# Substitutions in a minibinder against dihydroneopterin aldolase

The target is 7,8-dihydroneopterin aldolase from Pedobacter.

Target sequence: MPTYLQKVALRGVESFAFHGYYPEEQLTGNHFVTDVEALFEAPAATDDIEQTVNYEVINMLIQKEMSSVQKLLETVIRNILDGLLAAYPFIVEAAVSIRKKHPPMPGQIDHSLVEIRYIRDAHGV

Starting binder sequence: DEDYVLVKVEFEYKDENGEIVFVLTYEKEFYFEKFDDDSLKKLQRVKNKFYKIFLREVREIEKKQ

Predicted structure:
């Protein structure tokens, strides 16, 4: 039976959360948009949820980490990645990005973005 | 060969019409086993530096409008 390289993604997940380096950010909150994707090998044409990445687990990780206030978005992202990799050790590549919309900074900034991509050693790929 | 992490930090400025006017992007690779708290502190310093550059450029753009 052939295996396929599959991607599961949950994109455009909006949250109002209180992450921020400056104290006033953690009091007033901000709007964030989170994207998560995971790449893995799986058998073709399976209905077995245990052989794929579950969207509900991705969303649960996002909601959990977006509700736990952090100074750095990089910390939030790493926690989401750690949770995802722990739940699905067969993942070969995963990425999480968080956009902070209209951050309360000087100037008219549409957003700031942080993205961290985990890549398993693919033997020289 | 080791697992690794690719980090991207980006600031984007759009005008009142929603058109992208200026983007500043920073990217950095880390070996996964070496992506620790010191790496996060380094990224914070770089992010602060890039943000200051971004603000300076945005202010110059706004003056020309």
């Amino acid at each position: 039976m052939p295996t396929y390289l599959q991607k599961v993604a949950l994109r455009g997940v909006e949250s109002f959360a209180f992450h921020g380096y400056y104290p006033e950010e953690q009091l007033t909150g901000n709007h964030f948009v989170t994207d998560v994707e995971a790449l893995f090998e799986a058998p073709a044409a399976t209905d077995d949820i245990e052989q794929t990445v579950n969207y509900e687990v991705i969303n649960m990780l996002i909601q959990k980490e977006m509700s736990s206030v952090q100074k750095l978005l990089e910390t939030v992202i790493r926690n989401i990645l750690d949770g995802l990799l722990a739940a699905y050790p067969f993942i070969v590549e995963a990425a999480v990005s968080i956009r902070k919309k209209h951050p309360p900074m000087p100037g008219q900034i549409d957003h700031s973005l942080v993205e961290i991509r985990y890549i398993r050693d693919a033997h020289g790929v | 060969d080791e697992d690794y992490v690719l980090v991207k930090v980006e600031f984007e400025y759009k005008d009142e019409n929603g058109e992208i006017v200026f983007v500043l992007t920073y990217e950095k690779e880390f070996y996964f086993e070496k992506f620790d708290d010191d790496s996060l502190k380094k990224l914070q310093r770089v992010k602060n530096k890039f943000y200051k550059i971004f603000l300076r450029e945005v202010r110059e753009i706004e003056k020309k409008q």

All structures and binding outcomes here are computed predictions, not assay measurements.

## V9A/F54L

Is predicted binding lost with V9A/F54L?

Prediction: Yes, it declines, and the starting design remains the parent. Binder Val9 in the first strand shrinks to alanine, while Phe54 in the helix gives up its aromatic ring. Both substitutions remove hydrophobic surface, but neither design settles into a reliable position on the target, so no contact can be blamed.

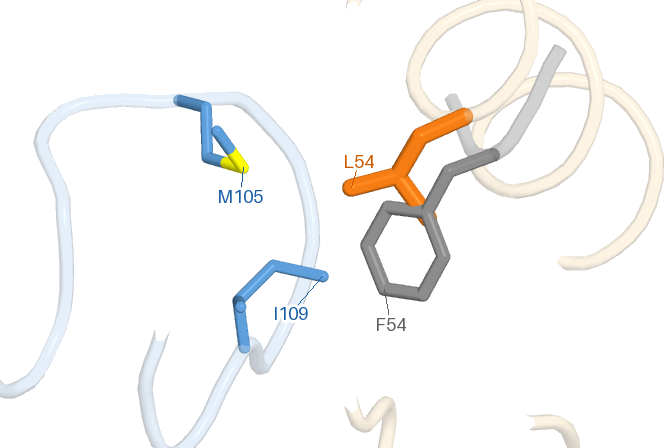
The binder's F54L substitution, with the old side chain in gray, the new one in orange, and target Met105 and Ile109 in blue. In every panel, a dashed line is a polar contact in that particular model; the text goes by what most predictions agree on, which may be fewer bonds.

## D3I/E10N

Suppose someone swaps in D3I/E10N. Is that an upgrade for modelled binding?

Prediction: No, a downgrade, and the parent stays. Binder Asp3 in the N-terminal loop becomes hydrophobic, and Glu10 in the first strand becomes a shorter, neutral amide. Both lose a negative charge, though without a dependable complex the cause remains open.

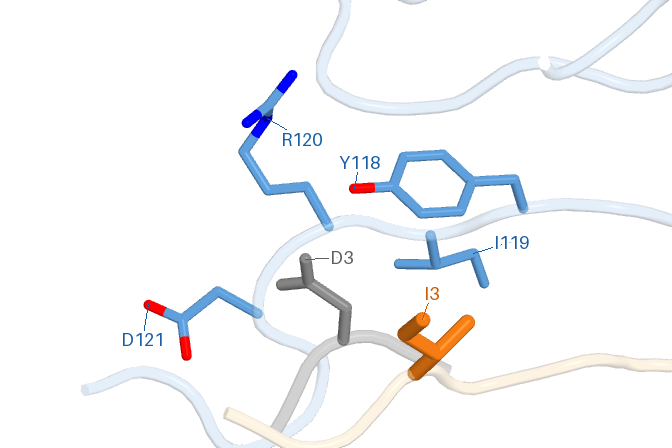
D3I on the binder, shown with target Tyr118, Ile119, Arg120 and Asp121.

## E2G/F54V

Does E2G/F54V compromise predicted binding relative to the parent?

Prediction: No, the mutant roughly matches the parent, which is retained. Binder loop residue Glu2 loses its side chain, and helical Phe54 becomes a small, branched valine. Neither design docks convincingly, so the tie says little about what these positions need.

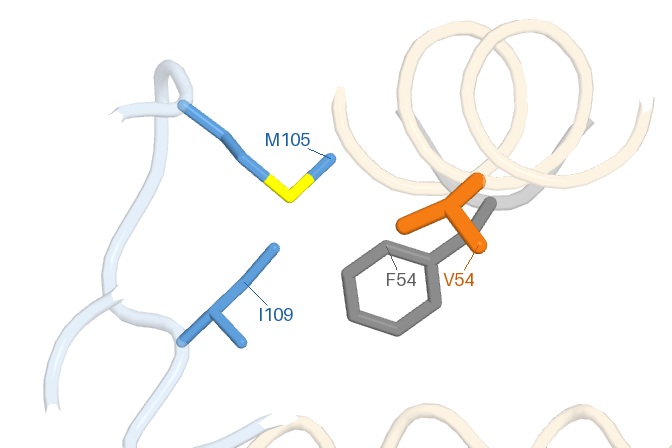
F54V on the binder, shown with target Met105 and Ile109.

## E2R/L43M

Is computed binding lost with E2R/L43M?

Prediction: Yes, it weakens, and the mutant is dropped. The charge reverses at binder loop position 2, while Leu43 in the helix becomes the more flexible methionine. The binder's placement is too uncertain to explain the decline.

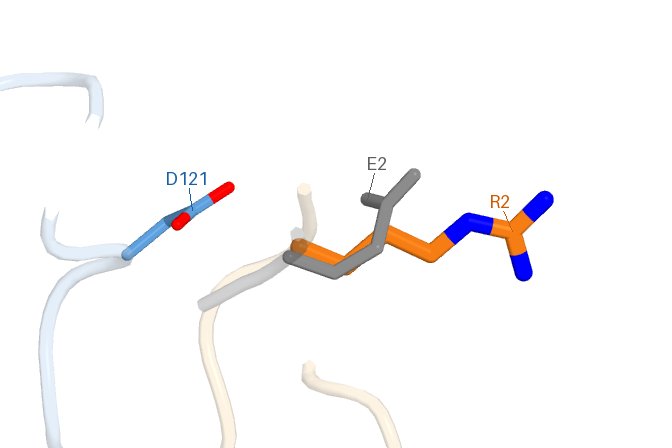
The binder's E2R substitution and target Asp121.

## L6K/K47R

Suppose the binder carries L6K/K47R. Is that an upgrade for predicted binding?

Prediction: No, a downgrade, so neither substitution is kept. A charged lysine replaces hydrophobic Leu6 in the binder's first strand, while helix position 47 stays positive. The first is the larger chemical change, but no trustworthy contacts tie the result to it.

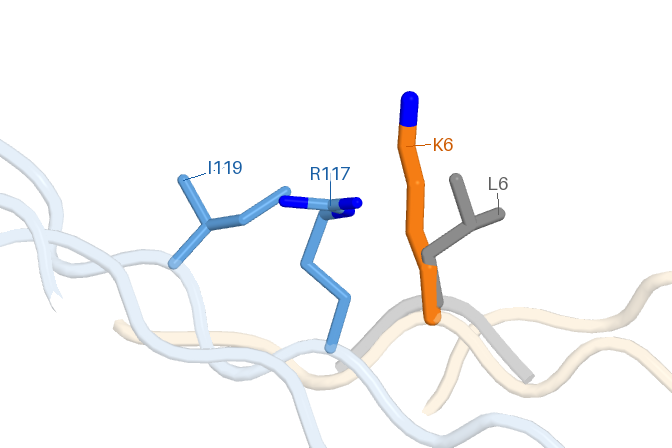
L6K on the binder, with target Arg117 and Ile119.

## V7A/E10W

Does V7A/E10W compromise modelled binding?

Prediction: Yes, it does, and the parent stands. In the binder's first strand, Val7 becomes alanine, which generally favors strands less, and Glu10 becomes a bulky aromatic. With no settled binding mode, their effects at the interface are unknown.

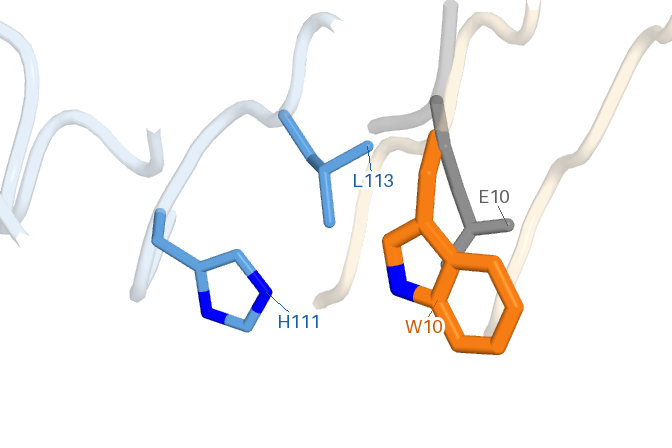
E10W on the binder, with target His111 and Leu113.

## D3T/Q44V

Is predicted binding lost with D3T/Q44V?

Prediction: Yes, it falls, and the mutant is set aside. Binder loop residue Asp3 loses its charge, and helical Gln44 becomes valine. Valine tends to suit helices poorly, a possible cause that the uncertain docking cannot confirm.

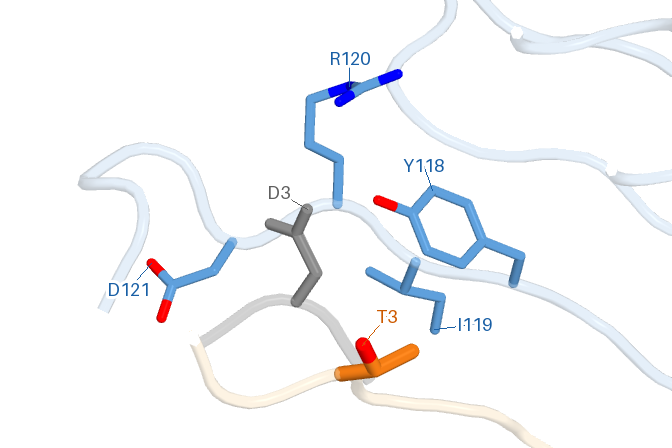
The binder's D3T substitution, with target residues Tyr118 through Asp121.

## F32Y/Y51T

Suppose F32Y/Y51T goes in. Is computed binding upgraded?

Prediction: No, it is more of a wash, and the parent is unchanged. Binder loop residue Phe32 gains a hydroxyl, while helical Tyr51 gives way to the smaller threonine. The binder still has no well-defined place on the target.

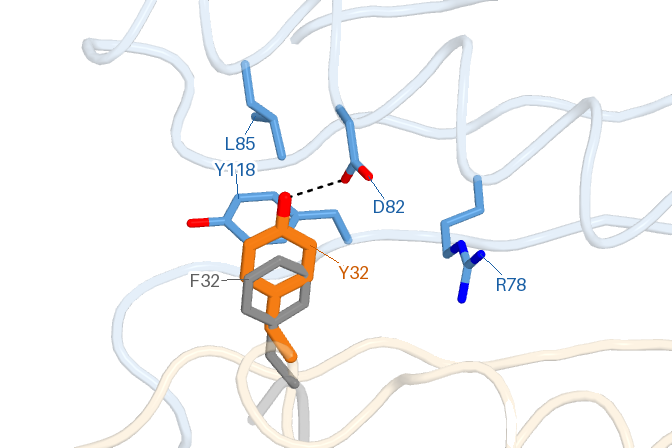
F32Y on the binder, with target Arg78, Asp82, Leu85 and Tyr118.

## D3N/F35K

Does D3N/F35K compromise predicted binding relative to the parent?

Prediction: Yes, it compromises it, and the starting design carries on. In the binder's loops, Asp3 is neutralized and Phe35 trades its ring for a positive charge. The binder becomes more positive, but there are no reliable contacts to show whether that matters.

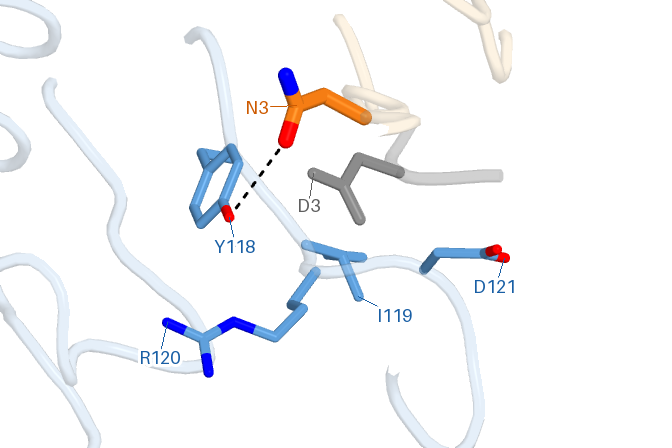
D3N on the binder, with target Tyr118, Ile119, Arg120 and Asp121.

## Q44H/K47F

Is modelled binding lost with Q44H/K47F?

Prediction: No, there is a large gain, and this mutant becomes the parent. The binder now takes up a well-defined position. Its His44 rests against target Leu72 and Glu74 and hydrogen-bonds to Glu74. A helical turn away, its Phe47 lies on target Ser112 and Val114.

Histidine offers both a flat ring and a hydrogen-bond donor, which plausibly suits a leucine beside a carboxylate. Phenylalanine probably covers the nonpolar Val114 better than a charged lysine could. The substitutions arrive together, so neither earns the credit alone.

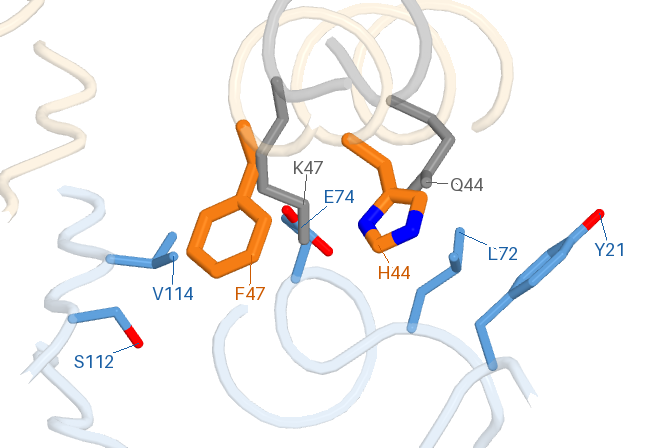
Q44H/K47F on the binder, with target Tyr21, Leu72, Glu74, Ser112 and Val114.

## V9F/E12L

Suppose someone adds V9F/E12L. Is that an upgrade for predicted binding?

Prediction: Yes, an upgrade, and both substitutions join the parent. In the binder's first strand, Val9 only grazes target Leu113 and Val114, whereas the larger Phe9 packs against Glu74 and Val114. Binder Leu12 gives up the glutamate's side-chain hydrogen bond to target His111, but keeps the backbone pairing and packing there and extends both to Asp110.

Nearby, binder Glu10 now hydrogen-bonds to His111, Lys14 leans on Asp110, and Glu16 gains a backbone hydrogen bond with target Gln108. Binder Lys8 leaves target Leu113, and backbone hydrogen bonds from Lys14 to target Ile109 and Phe35 to target Arg78 disappear. Fuller packing and removal of an acid beside Asp110 may each help.

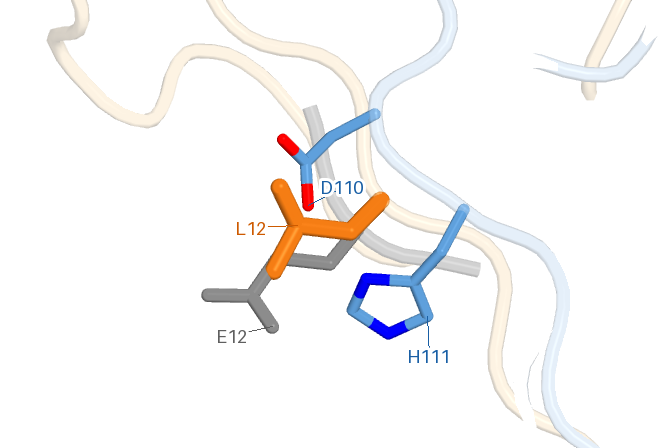
E12L on the binder, with target Asp110 and His111.

## D1R/L43R

Does D1R/L43R compromise computed binding relative to the parent?

Prediction: Yes, it does, and the mutant is discarded. At the binder's N-terminus, Arg1 removes a like-charge pairing with target Asp121 but hardly contacts it. In the helix, where Leu43 only brushes target Glu74, Arg43 packs against it and forms a salt bridge.

These changes look favorable, yet binder His44 loses its hydrogen bond to Glu74, and Phe9 its packing there. Arginine may be competing for an already well-served partner, a cost that new packing by binder Lys8 and Leu40 apparently fails to offset.

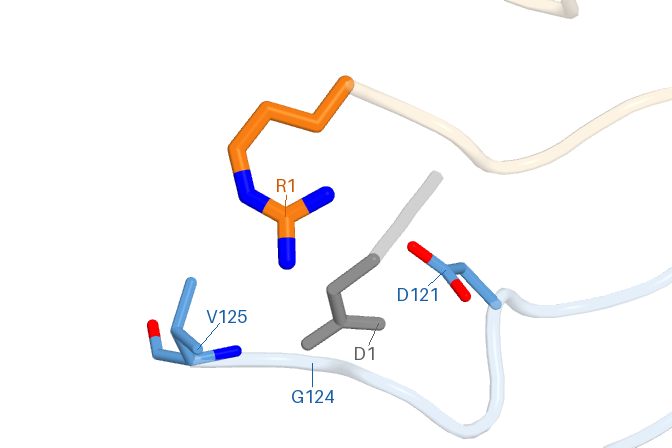
D1R, with the old binder laid onto the new pose, and target Asp121, Gly124 and Val125.

## F35A/F54N

Is predicted binding lost with F35A/F54N?

Prediction: Yes, it declines sharply, so the parent keeps both phenylalanines. Binder loop residue Phe35 lies against target Arg78 and Ile116, while Ala35 makes only a backbone hydrogen bond to Arg78. In the helix, Phe54 covers target Ile109, but Asn54 finds no stable partner.

The salt bridge from binder Asp37 to Arg78 also goes, as does the contact of Phe47 with target Val114, although binder Val5 gains packing. Lost hydrophobic coverage is the likely cause, with each ring's share unresolved.

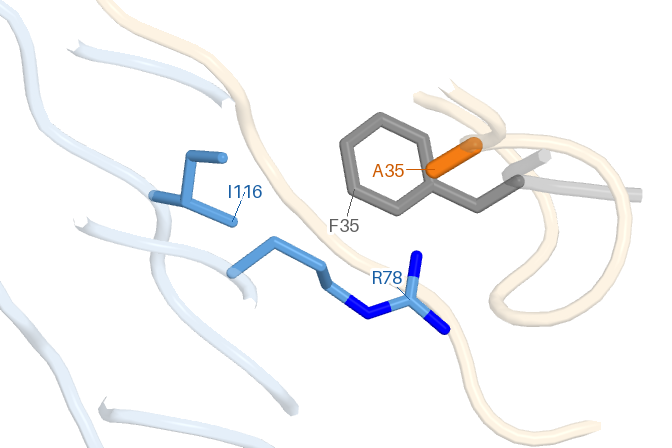
F35A on the binder, with target Arg78 and Ile116.

## D1S/K14V

Suppose D1S/K14V is swapped in. Is that an upgrade for modelled binding?

Prediction: No, it is about even, and the parent stays. Binder Ser1 removes the negative charge near target Asp121 and makes no lasting contact. In the first strand, Val14 loses the lysine's salt bridge to target Asp110, but still packs there and adds backbone pairing with target Gln108. These changes may cancel, or each may matter little.

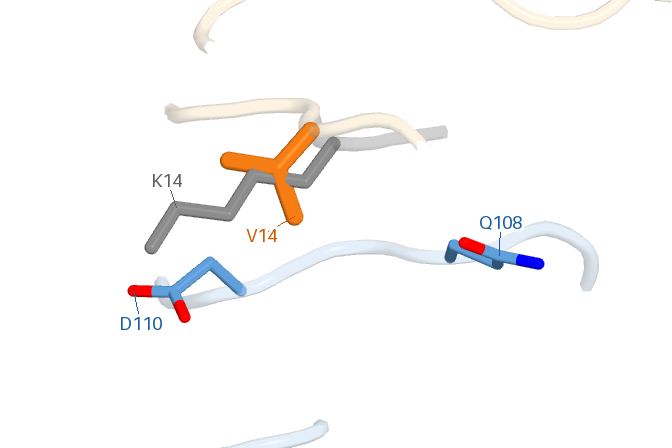
K14V on the binder, with target Gln108 and Asp110.

## E2G/L24R

Does E2G/L24R compromise predicted binding?

Prediction: Yes, severely, and neither substitution is kept. Binder loop position 2 only skims target Asp121 before and after, and position 24 in the second strand has no consistent target contact as either residue. Direct contacts therefore do not explain the loss.

Elsewhere, binder Phe9 leaves target Glu74 and Phe32 leaves target Tyr118, while binder Val5 and Lys8 gain packing. Arginine may disturb the binder's own fold and shift the interface, though a contribution from the flexible glycine cannot be excluded.

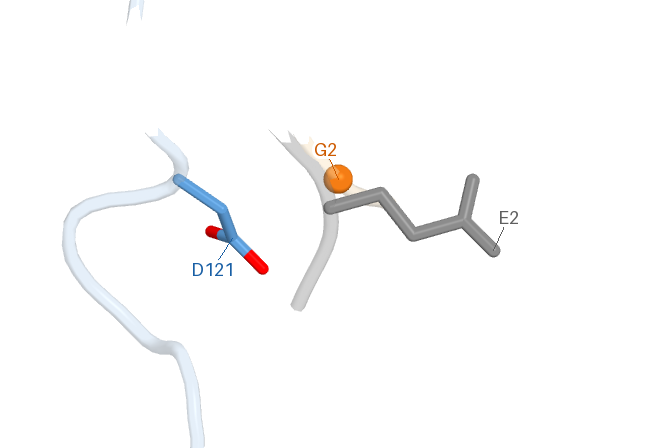
The binder's E2G substitution and target Asp121.

## L12E/H44N

Is computed binding lost with L12E/H44N?

Prediction: Yes, it drops steeply, and the parent holds. Restoring Glu12 to the binder's first strand recovers a hydrogen bond to target His111, but replaces packing on Asp110 with a close approach of like charges. In the helix, Asn44 still touches target Leu72 but loses the histidine's packing and hydrogen bond with Glu74. Binder Asp37 also loses its salt bridge to target Arg78. Repulsion and a looser helix plausibly both contribute.

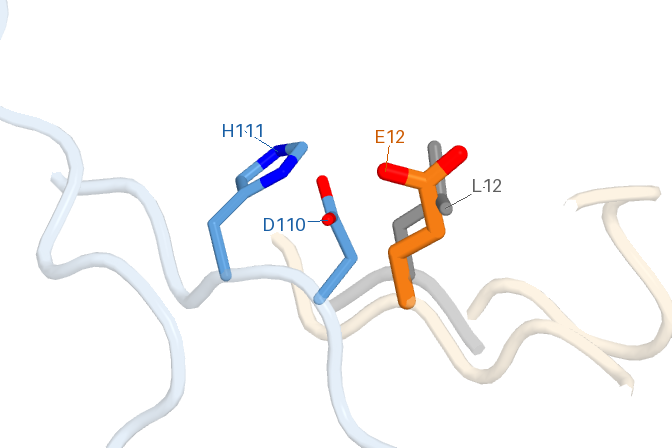
L12E on the binder, with target Asp110 and His111.

## E10F/H44D

Suppose the parent takes on E10F/H44D. Is that an upgrade for predicted binding?

Prediction: No, a large downgrade, and the mutant is rejected. In the parent, strand residue Glu10 hydrogen-bonds to target His111 and pairs with and packs against Leu113, while helical His44 engages target Leu72 and Glu74. The mutant can no longer be placed reliably. In the parent's arrangement, Phe10 could not make the side-chain hydrogen bond and Asp44 would face another acid, so either may be responsible.

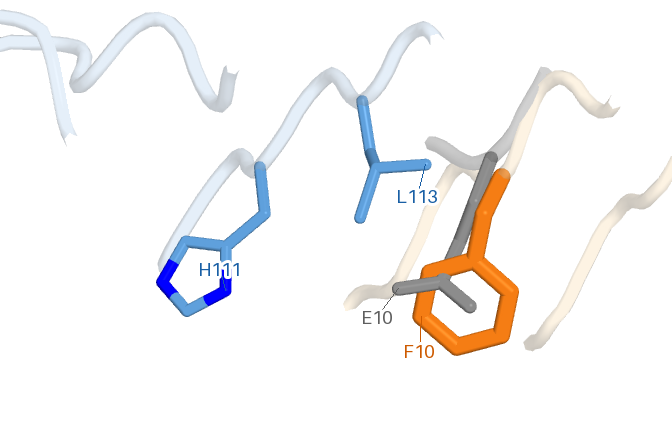
E10F on the binder, with target His111 and Leu113.

## Q44H/K47F with V9F/E12L

The best design overall carries V9F/E12L/Q44H/K47F. It is predicted to bind far better than the starting design, with a confidently modelled interface.

Final binder sequence: DEDYVLVKFEFLYKDENGEIVFVLTYEKEFYFEKFDDDSLKKLHRVFNKFYKIFLREVREIEKKQ

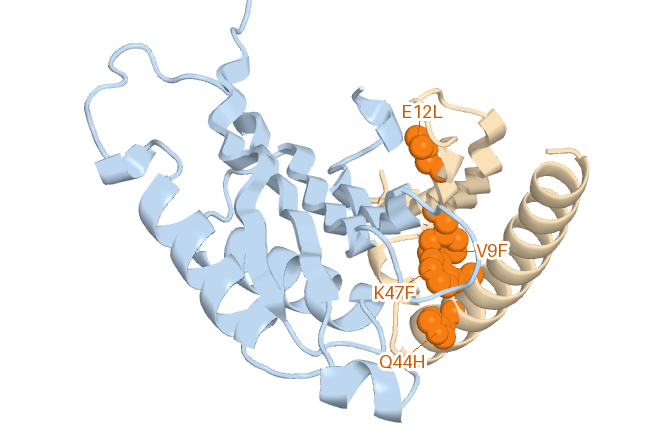
The whole final complex, with the target in pale blue, the binder in pale orange, and side chains that differ from the start as orange spheres.

The predictions favor a binder strand that pairs with the target strand running from Asp110 to Ile119, through the backbones of binder Tyr4, Leu6, Lys8, Glu10 and Leu12. The favored side chains along it are an aromatic at position 9, a hydrogen-bond partner for target His111 at 10, and a nonpolar residue beside target Asp110 at 12.

On the binder's helix, they favor a ring that can hydrogen-bond to target Glu74 at position 44, together with an aromatic over target Val114 at 47. Large hydrophobic residues extend the interface: binder Phe35 against target Arg78 and Ile116, and binder Tyr51, Phe54 and Leu55 over the patch formed by target Met105 and Ile109. Binder Asp37 adds a salt bridge to Arg78.

Because the substitutions come in pairs, preferences at single positions are inferences. Binder positions 1 and 14 appear tolerant. The predictions argue against acids facing target Asp110 or Glu74, an arginine at 43 competing for Glu74, small or polar replacements for Phe35 and Phe54, and a positive charge in place of Leu24, even though that residue makes no steady contact with the target.